# A minibinder on the surface of a RimI-like acetylase

The surface we are looking at is a helix with exposed glutamates, the polar loops on either side of it, and neighbouring strands that present tyrosine and arginine. It belongs to a ribosomal protein S18 acetylase RimI-like enzyme from Treponema, possibly one domain of it, and a helical minibinder of 64 residues lies across it. Every structure and effect here comes from computation, and none from experiment.

Here is the target: MKQFIVDNMLIKKCSLSDVEELAQLNKLLIKDEKSDNTMNIEELKARMHGFLENDYAAYFFMEENKIIGYALVRHTSNPMYLRQFYIDRNFRRQGKGRAALKVLLKELKTDKIDIEVLSWNEAAIKFWESCGFIERSRYMRLEK

And here is the starting binder: MTPLEQQVFNIFLSHLARKGDKATWEDFLAELAAASKAFTPAQQKIAREMLPELLKRFEDHMRN

Predicted starting complex, target first:
Amino acid sequence: MKQFIVDNMLIKKCSLSDVEELAQLNKLLIKDEKSDNTMNIEELKARMHGFLENDYAAYFFMEENKIIGYALVRHTSNPMYLRQFYIDRNFRRQGKGRAALKVLLKELKTDKIDIEVLSWNEAAIKFWESCGFIERSRYMRLEK
Amino acid sequence: MTPLEQQVFNIFLSHLARKGDKATWEDFLAELAAASKAFTPAQQKIAREMLPELLKRFEDHMRN
Repeated sequence: MKQFIVDNMLIKKCSLSDVEELAQLNKLLIKDEKSDNTMNIEELKARMHGFLENDYAAYFFMEENKIIGYALVRHTSNPMYLRQFYIDRNFRRQGKGRAALKVLLKELKTDKIDIEVLSWNEAAIKFWESCGFIERSRYMRLEK
Repeated sequence: MTPLEQQVFNIFLSHLARKGDKATWEDFLAELAAASKAFTPAQQKIAREMLPELLKRFEDHMRN
């Protein structure tokens, strides 16, 4: 069976006027990843504003005038760094994640990008490996 | 949260909102120290007591 390919996906670069919606999506991403980040919505809004005021650009992925996900990219590093990448749960099993990555890389005009993934997020690790990402290092923290 | 605690938290949020990845704990502490010149000794104690939780939030900011 061939994988369903979505060719209607659009990408929109965000501005500061999008910070509140980006922060809400970031809260959903934190929940989905089971991240240990405990920041509340006000902290996430301030953080997103700081990202966009500096070295980051954010992008909405859009289908049928709906925002189905977003990406947050540090465009000043080489390779660029994809800090956050989120697709709405209702769209995931339709190949939308791979489609979004493809559209993003085209928008960024790059075939090389770095990510970090939480070690307990097995679904995301599998996704990134299927896209051709290769582990380069491990971040480890001593906590007591 | 008390008005003083909210004021300290807003200084923290302002720092993040201006700095993004360029935020540093040292620079935040300098900003708080400057603002705290207007605090009473009791208020300064409260601000210091908030620092462990704010440091945890700052570490979350830098890593996630």

Each step makes substitutions in the binder and compares the result with the parent sequence, the best design up to that point.

## 1. A17L, K22Q and R57Q

Within the binder, these changes sharply decrease predicted affinity. In the parent, A17 rests against the target's A46, H49 and G50, while K22 and R57 form salt bridges with the target's D55 and E43. Glutamine cannot supply either charge. The variant has no reliable pose, however, and we cannot single out a culprit.

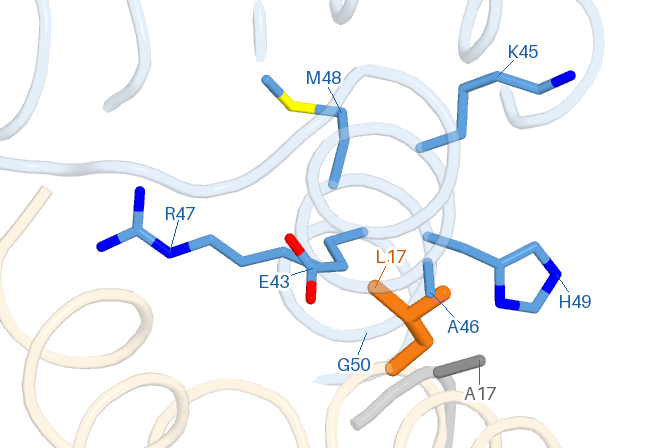
A17L is laid onto the parent's pose near the target's A46, H49 and G50, with the old side chain gray, the new one orange and target residues blue. Dashes in these pictures mark polar contacts in a single prediction; a bond that most other predictions lack is treated as absent in the text.

## 2. L16V, R57Y and R63E

The consequence of this trio is greatly weakened binding in the model. L16 only grazes the target, but R57 pairs with the target's E43, and R63 packs on and hydrogen-bonds to the target's Y139. Glutamate at 63 might have eased repulsion from the target's nearby R141. With no dependable pose, any such benefit stays hidden.

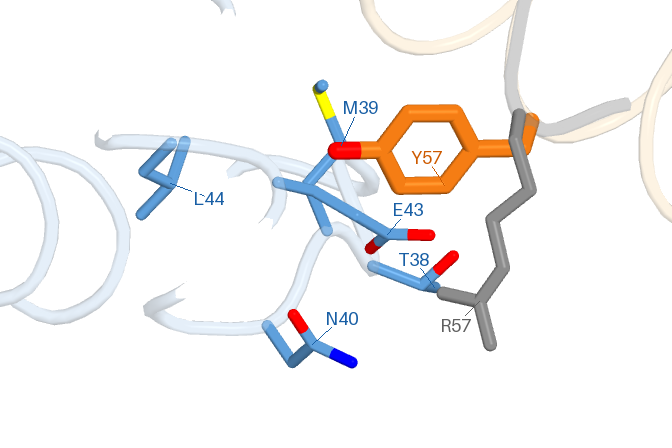
R57Y is laid onto the parent's pose beside the target's T38, M39 and E43.

## 3. A17R

It is through A17R alone that the binder is now modified, and its predicted affinity holds about steady. Arginine keeps alanine's packing on the target's A46 and H49, along with the backbone hydrogen bonds to H49 and G50. Elsewhere, L16 settles on the target's A46 and R57 loses a hydrogen bond to the target's T38. So a long, flexible side chain can fit here, but the parent stays.

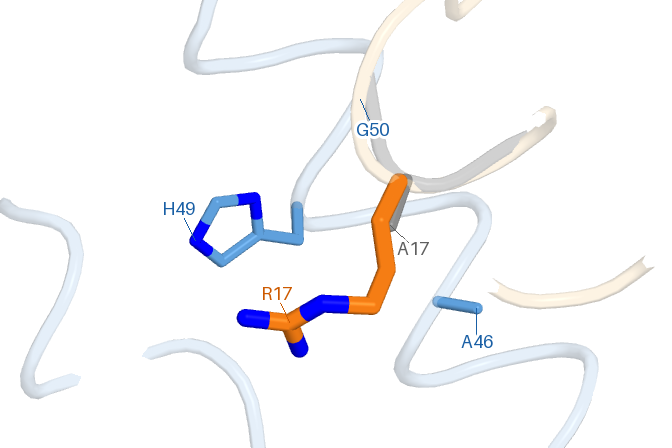
A17R is shown with the target's A46, H49 and G50.

## 4. F12Y

In our computational screen, F12Y is predicted to strengthen binding. Phenylalanine, in the first helix, makes no steady contact, whereas tyrosine packs on the target's E43 and hydrogen-bonds to it. The added hydroxyl plausibly explains the gain, since a carboxylate is a good acceptor. L13, L16 and D21 also gain packing, while K19 and R57 give up hydrogen bonds to the target's N54 and T38, respectively. We carry Y12 forward.

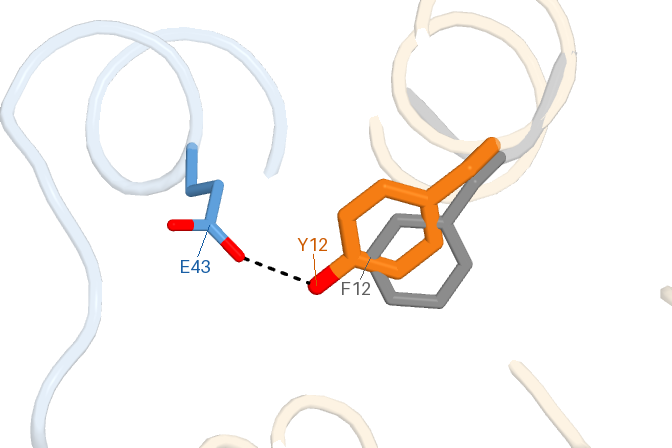
F12Y is shown beside the target's E43.

## 5. L16Y, A17L and K22Y

Set these substitutions against the parent sequence, and the predicted advantage goes heavily to the parent. L16 and A17 both sit on the target's A46, and K22 pairs with the target's D55. Enlarging both neighbours may crowd the helix contact, and tyrosine at 22 removes a charge, but the model finds no convincing pose to check this against.

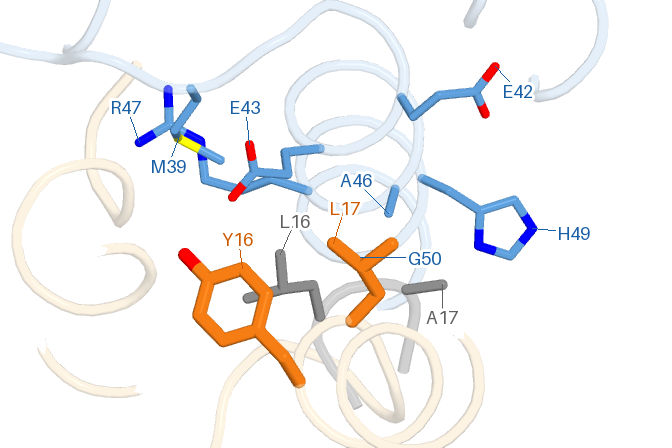
A17L and L16Y are laid onto the parent's pose near the target's E43, A46, H49 and G50.

## 6. R57F

Within the binder, the R57F change greatly decreases predicted affinity. Arginine, from the third helix, packs on the target's E43 and forms a salt bridge with it. Phenylalanine offers neither charge nor a hydrogen-bond donor, and no trustworthy pose remains. Because this substitution comes alone, we can infer that the arginine matters, probably through that charge pair.

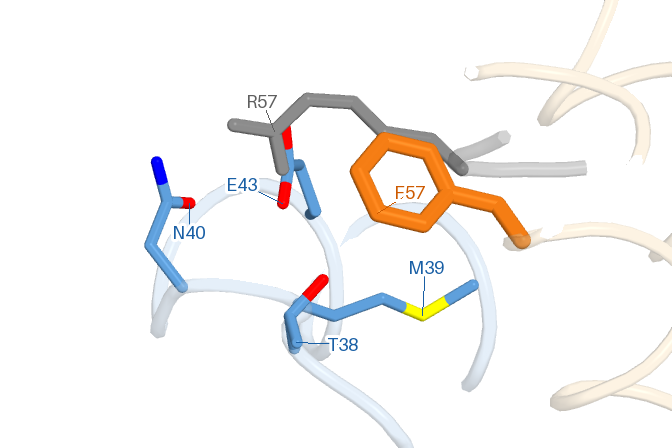
R57F is shown with the target's T38, M39, N40 and E43.

## 7. Y12L, R57L and M62E

The computed consequence here is much weaker binding. Y12 and R57 both make polar contacts with the target's E43, and leucine can reproduce neither. M62, in the binder's C-terminal tail, merely brushes the target's R83. The variant cannot be placed reliably, which fits the lessons of F12Y and R57F but tells us little about glutamate at 62.

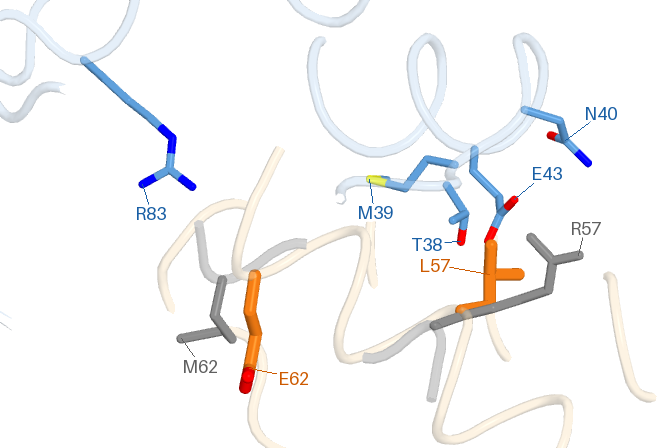
R57L and M62E are laid onto the parent's pose near the target's E43 and R83.

## 8. A17I

With A17I, the binder's predicted affinity falls steeply. Isoleucine still packs on the target's A46 and H49, but the backbone hydrogen bonds to H49 and G50 disappear. Size alone is an unlikely reason, since arginine fits. More probably, branching right next to the backbone prevents the close approach those bonds need.

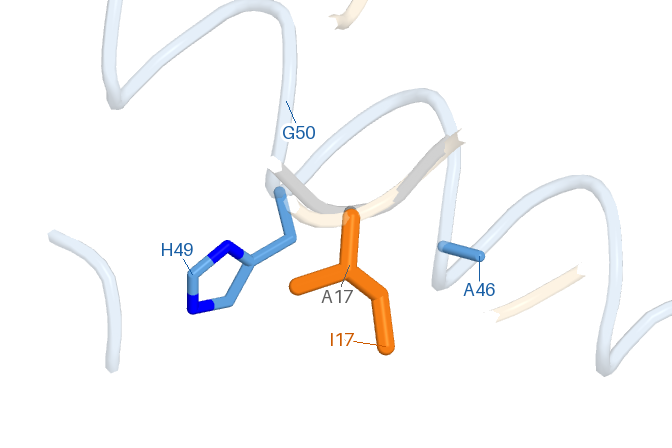
A17I is shown with the target's A46, H49 and G50.

## 9. A17S, D60A and M62R

Our screen predicts that this combination weakens binding severely. Serine puts a polar group where A17 packs on the target's helix. Alanine removes the carboxylate with which D60 hydrogen-bonds to the target's T38, and arginine at 62 brings positive charge near the target's R83. Any of these could contribute, and there is no credible pose to separate them.

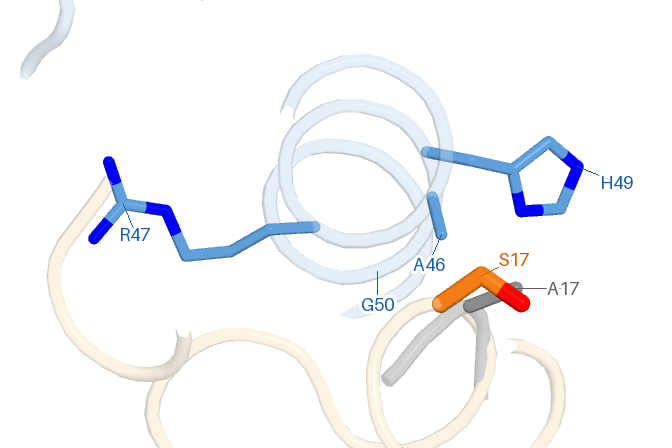
A17S is laid onto the parent's pose by the target's A46, R47, H49 and G50.

## 10. F9Y, G20D and D21N

Between this variant and the parent sequence, predicted binding strongly favors the parent. F9 packs on the target's E43, and G20 skims the end of the same target helix. D21 forms salt bridges with the target's R74 and R83 and hydrogen-bonds to its Y56. Asparagine keeps that shape without the charge, while aspartate at 20 may restrict the loop. Both are suspects, though no pose is firm enough to confirm either.

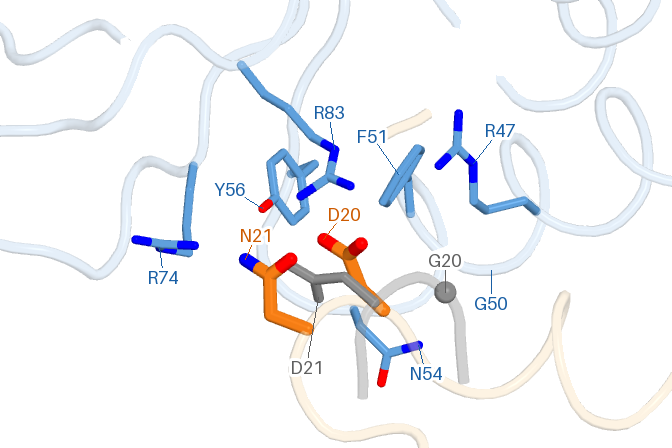
G20D and D21N are laid onto the parent's pose near the target's G50, F51, Y56, R74 and R83.

## 11. L13Q

The L13Q change markedly decreases the binder's predicted affinity. Leucine lies across the target's E42, E43 and A46, and with glutamine the model no longer settles on a pose. Even glutamates have a nonpolar stretch below their charged tips. Together with the alanine, they seem to form a patch that wants a hydrophobic partner.

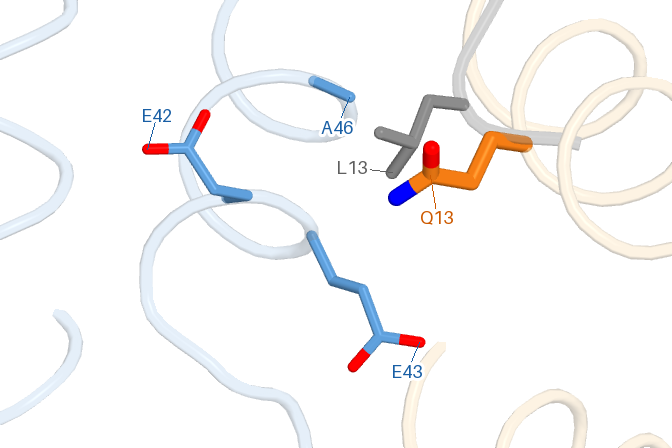
L13Q is shown with the target's E42, E43 and A46.

## 12. F9Y

The consequence of F9Y on its own is roughly preserved binding in the model. The ring still packs on the target's E43, and the hydroxyl adds hydrogen bonds to the target's N40 and E43. But Y12 loses its bond to E43, and H61 loses a backbone bond to the target's R83. The tyrosines may be competing for one carboxylate. We keep F9, and the loss in step 10 now points toward the loop substitutions.

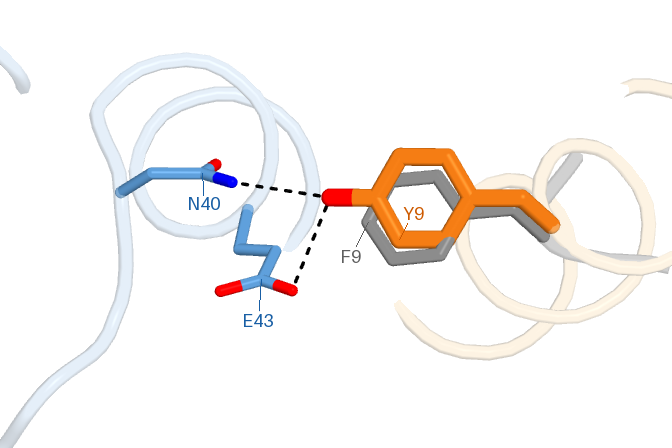
F9Y is shown beside the target's N40 and E43.

## 13. A17D

Modified through A17D, the binder sees its predicted affinity fall. Aspartate keeps alanine's contacts and even adds a hydrogen bond to the target's H49. Meanwhile L16 gains packing on the target's E43, and L13 slips off the target's A46. That slip, or the cost of partly burying a carboxylate, may outweigh the new bond.

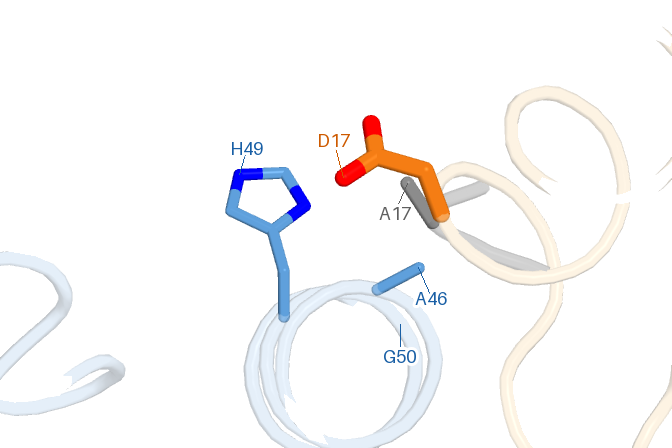
A17D is shown with the target's A46, H49 and G50.

## 14. L4I, L55R and M62K

In our screen, these substitutions are predicted to strengthen binding. Binder positions 4 and 55 make no steady contact before or after, and lysine at 62, like methionine, only brushes the target's R83. The differences appear elsewhere: L16 packs on the target's E43, N64 engages the target's R83 backbone and Q84, and D60 loosens its hold on the target's N37 and T38. The tail seems to shift, but the contacts do not show which substitution is responsible. All three enter the parent sequence.

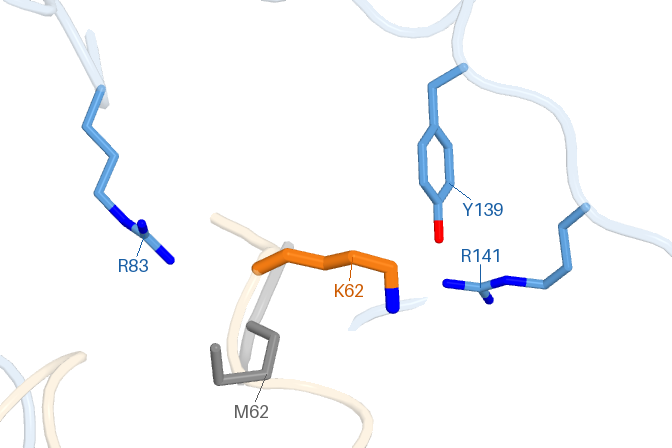
M62K is shown with the target's R83, Y139 and R141.

## 15. Y12F, G20Y and R63V

Against the parent sequence, this trio is at a large predicted disadvantage. Y12F removes the hydroxyl that bonds to the target's E43, and G20Y puts a ring where glycine passes close to the target's G50 and F51. R63 by now forms a salt bridge with the target's D36, which valine cannot do. No reliable pose emerges, so the blame stays undivided.

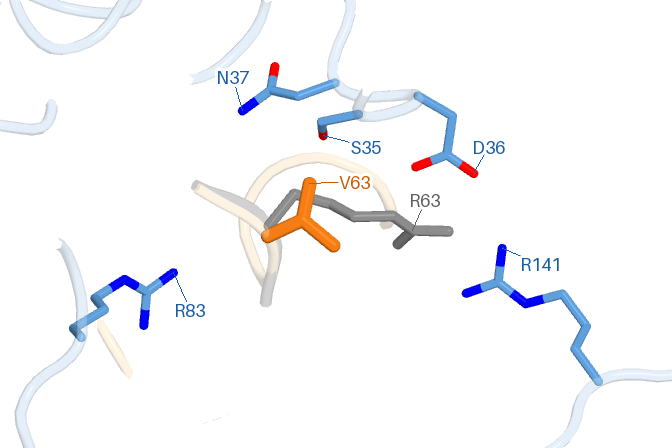
R63V is shown with the target's D36, N37, R83 and R141.

## 16. R18H, K19L and G20M

These changes greatly decrease the binder's predicted affinity. The stretch ends the first helix and turns toward D21. R18 bonds through its backbone to the target's N54, while K19 and G20 touch the target only lightly. With so little side-chain contact at stake, the absence of a convincing pose may reflect a distorted turn. Glycine is a candidate, though it is never replaced alone.

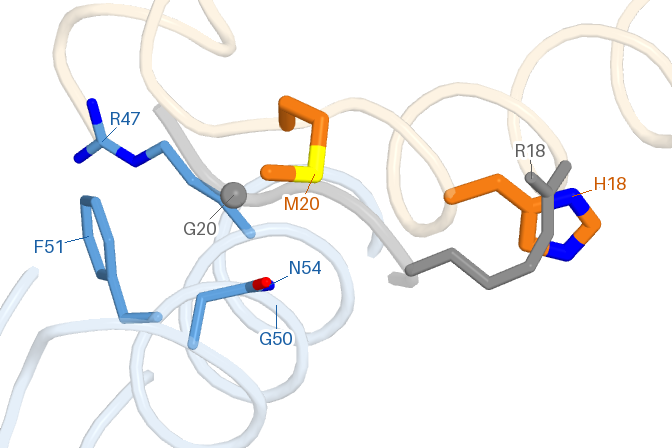
R18H and G20M are laid onto the parent's pose near the target's R47, G50, F51 and N54.

## 17. F9V, L16M and R57Q

The modelled consequence of this set is far weaker binding. All three parent residues meet the target's E43: F9 and L16 by packing, R57 by a salt bridge. Valine shortens the reach at 9, methionine reshapes 16, and glutamine removes the charge at 57. The pose becomes uncertain, as it does with every replacement of R57 we have seen, although the other changes may contribute.

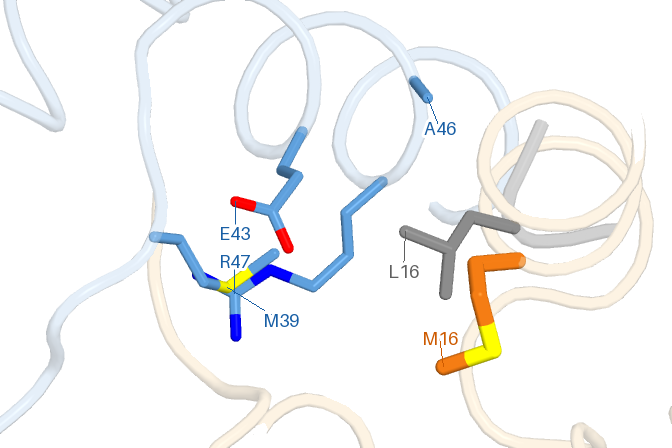
L16M is laid onto the parent's pose by the target's M39, E43, A46 and R47.

## 18. S36A, K56R and F58L

Through these substitutions, the binder's predicted affinity rises. Its positions 36 and 58 stay clear of the target, and the new R56 just grazes the target's T38. Again the tail rearranges. K62 now packs on the target's D36 and N37 and takes over R63's backbone bond to the target's R47. R63 moves away from the like charge of the target's R141, and N64 loses a bond to the target's R83. An indirect effect through the binder's helices is plausible, but no single substitution can take the credit. We carry all three forward.

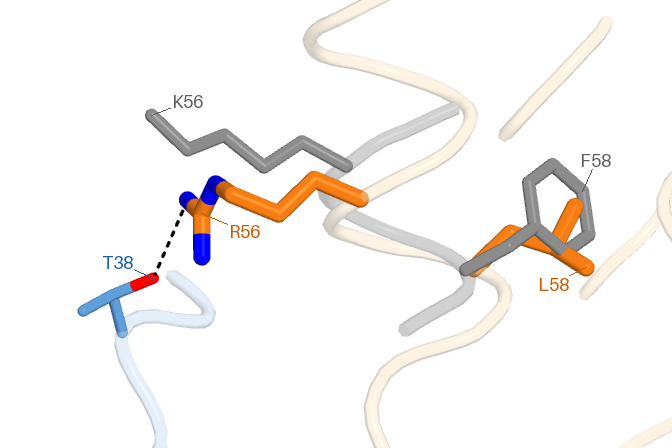
K56R and F58L are shown with the target's T38.

## 19. Y12R, A17Q and R63W

Our screen predicts a large loss of binding for this combination. R12 trades tyrosine's hydrogen bond with the target's E43 for a salt bridge, and Q17 loses the backbone bond to the target's H49. Tryptophan at 63 packs on the target's E116, L118 and Y139, but gives up arginine's salt bridge with E33 and hydrogen bonds to R83, Q84 and E116. D21 also loses its pairing with the target's R83, and K62 its packing. The new contacts apparently cannot replace this polar network, though we cannot apportion the loss.

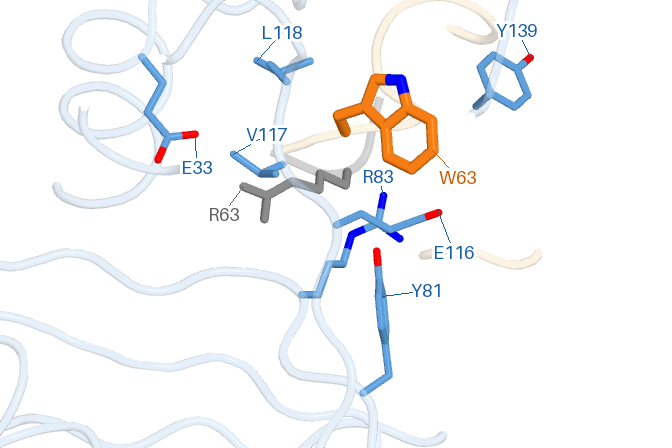
R63W is shown with the target's E33, R83, E116, L118 and Y139.

## What this target asks of a binder

The best design comes from step 18. It carries L4I, F12Y, S36A, L55R, K56R, F58L and M62K, and is predicted to bind far better than the start, with a confidently modelled interface.

Its sequence is: MTPIEQQVFNIYLSHLARKGDKATWEDFLAELAAAAKAFTPAQQKIAREMLPELRRRLEDHKRN

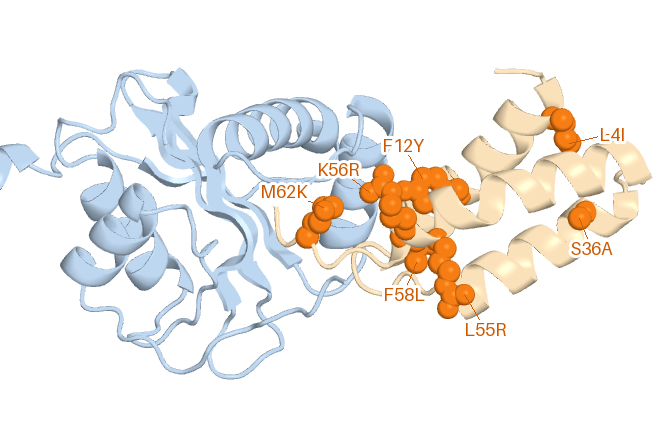
The final complex shows the target in pale blue and the binder in pale orange, with side chains that differ from the start as orange spheres.

The predictions favor a binder that surrounds the target's E43, with an aromatic ring at 9, tyrosine at 12 and arginine at 57. Alongside, they favor leucine at 13 on the patch around the target's A46, and alanine or a flexible arginine at 17, where the backbone must reach the target's H49 and G50.

The remaining preferences are less certain, because these positions change only in groups. The favored loop keeps G20, with D21 facing the target's R74 and R83 and K22 facing its D55. In the tail, K62 and R63 pair with the target's D36 and E33, while N64 packs on the target's L29 and I30 amid a web of hydrogen bonds.

The predictions argue against removing the charge at 57, making 13 polar, or putting isoleucine or aspartate at 17. They also give little reason to add hydrogen bonds for their own sake, since a new one pays off only when the contacts around it hold up.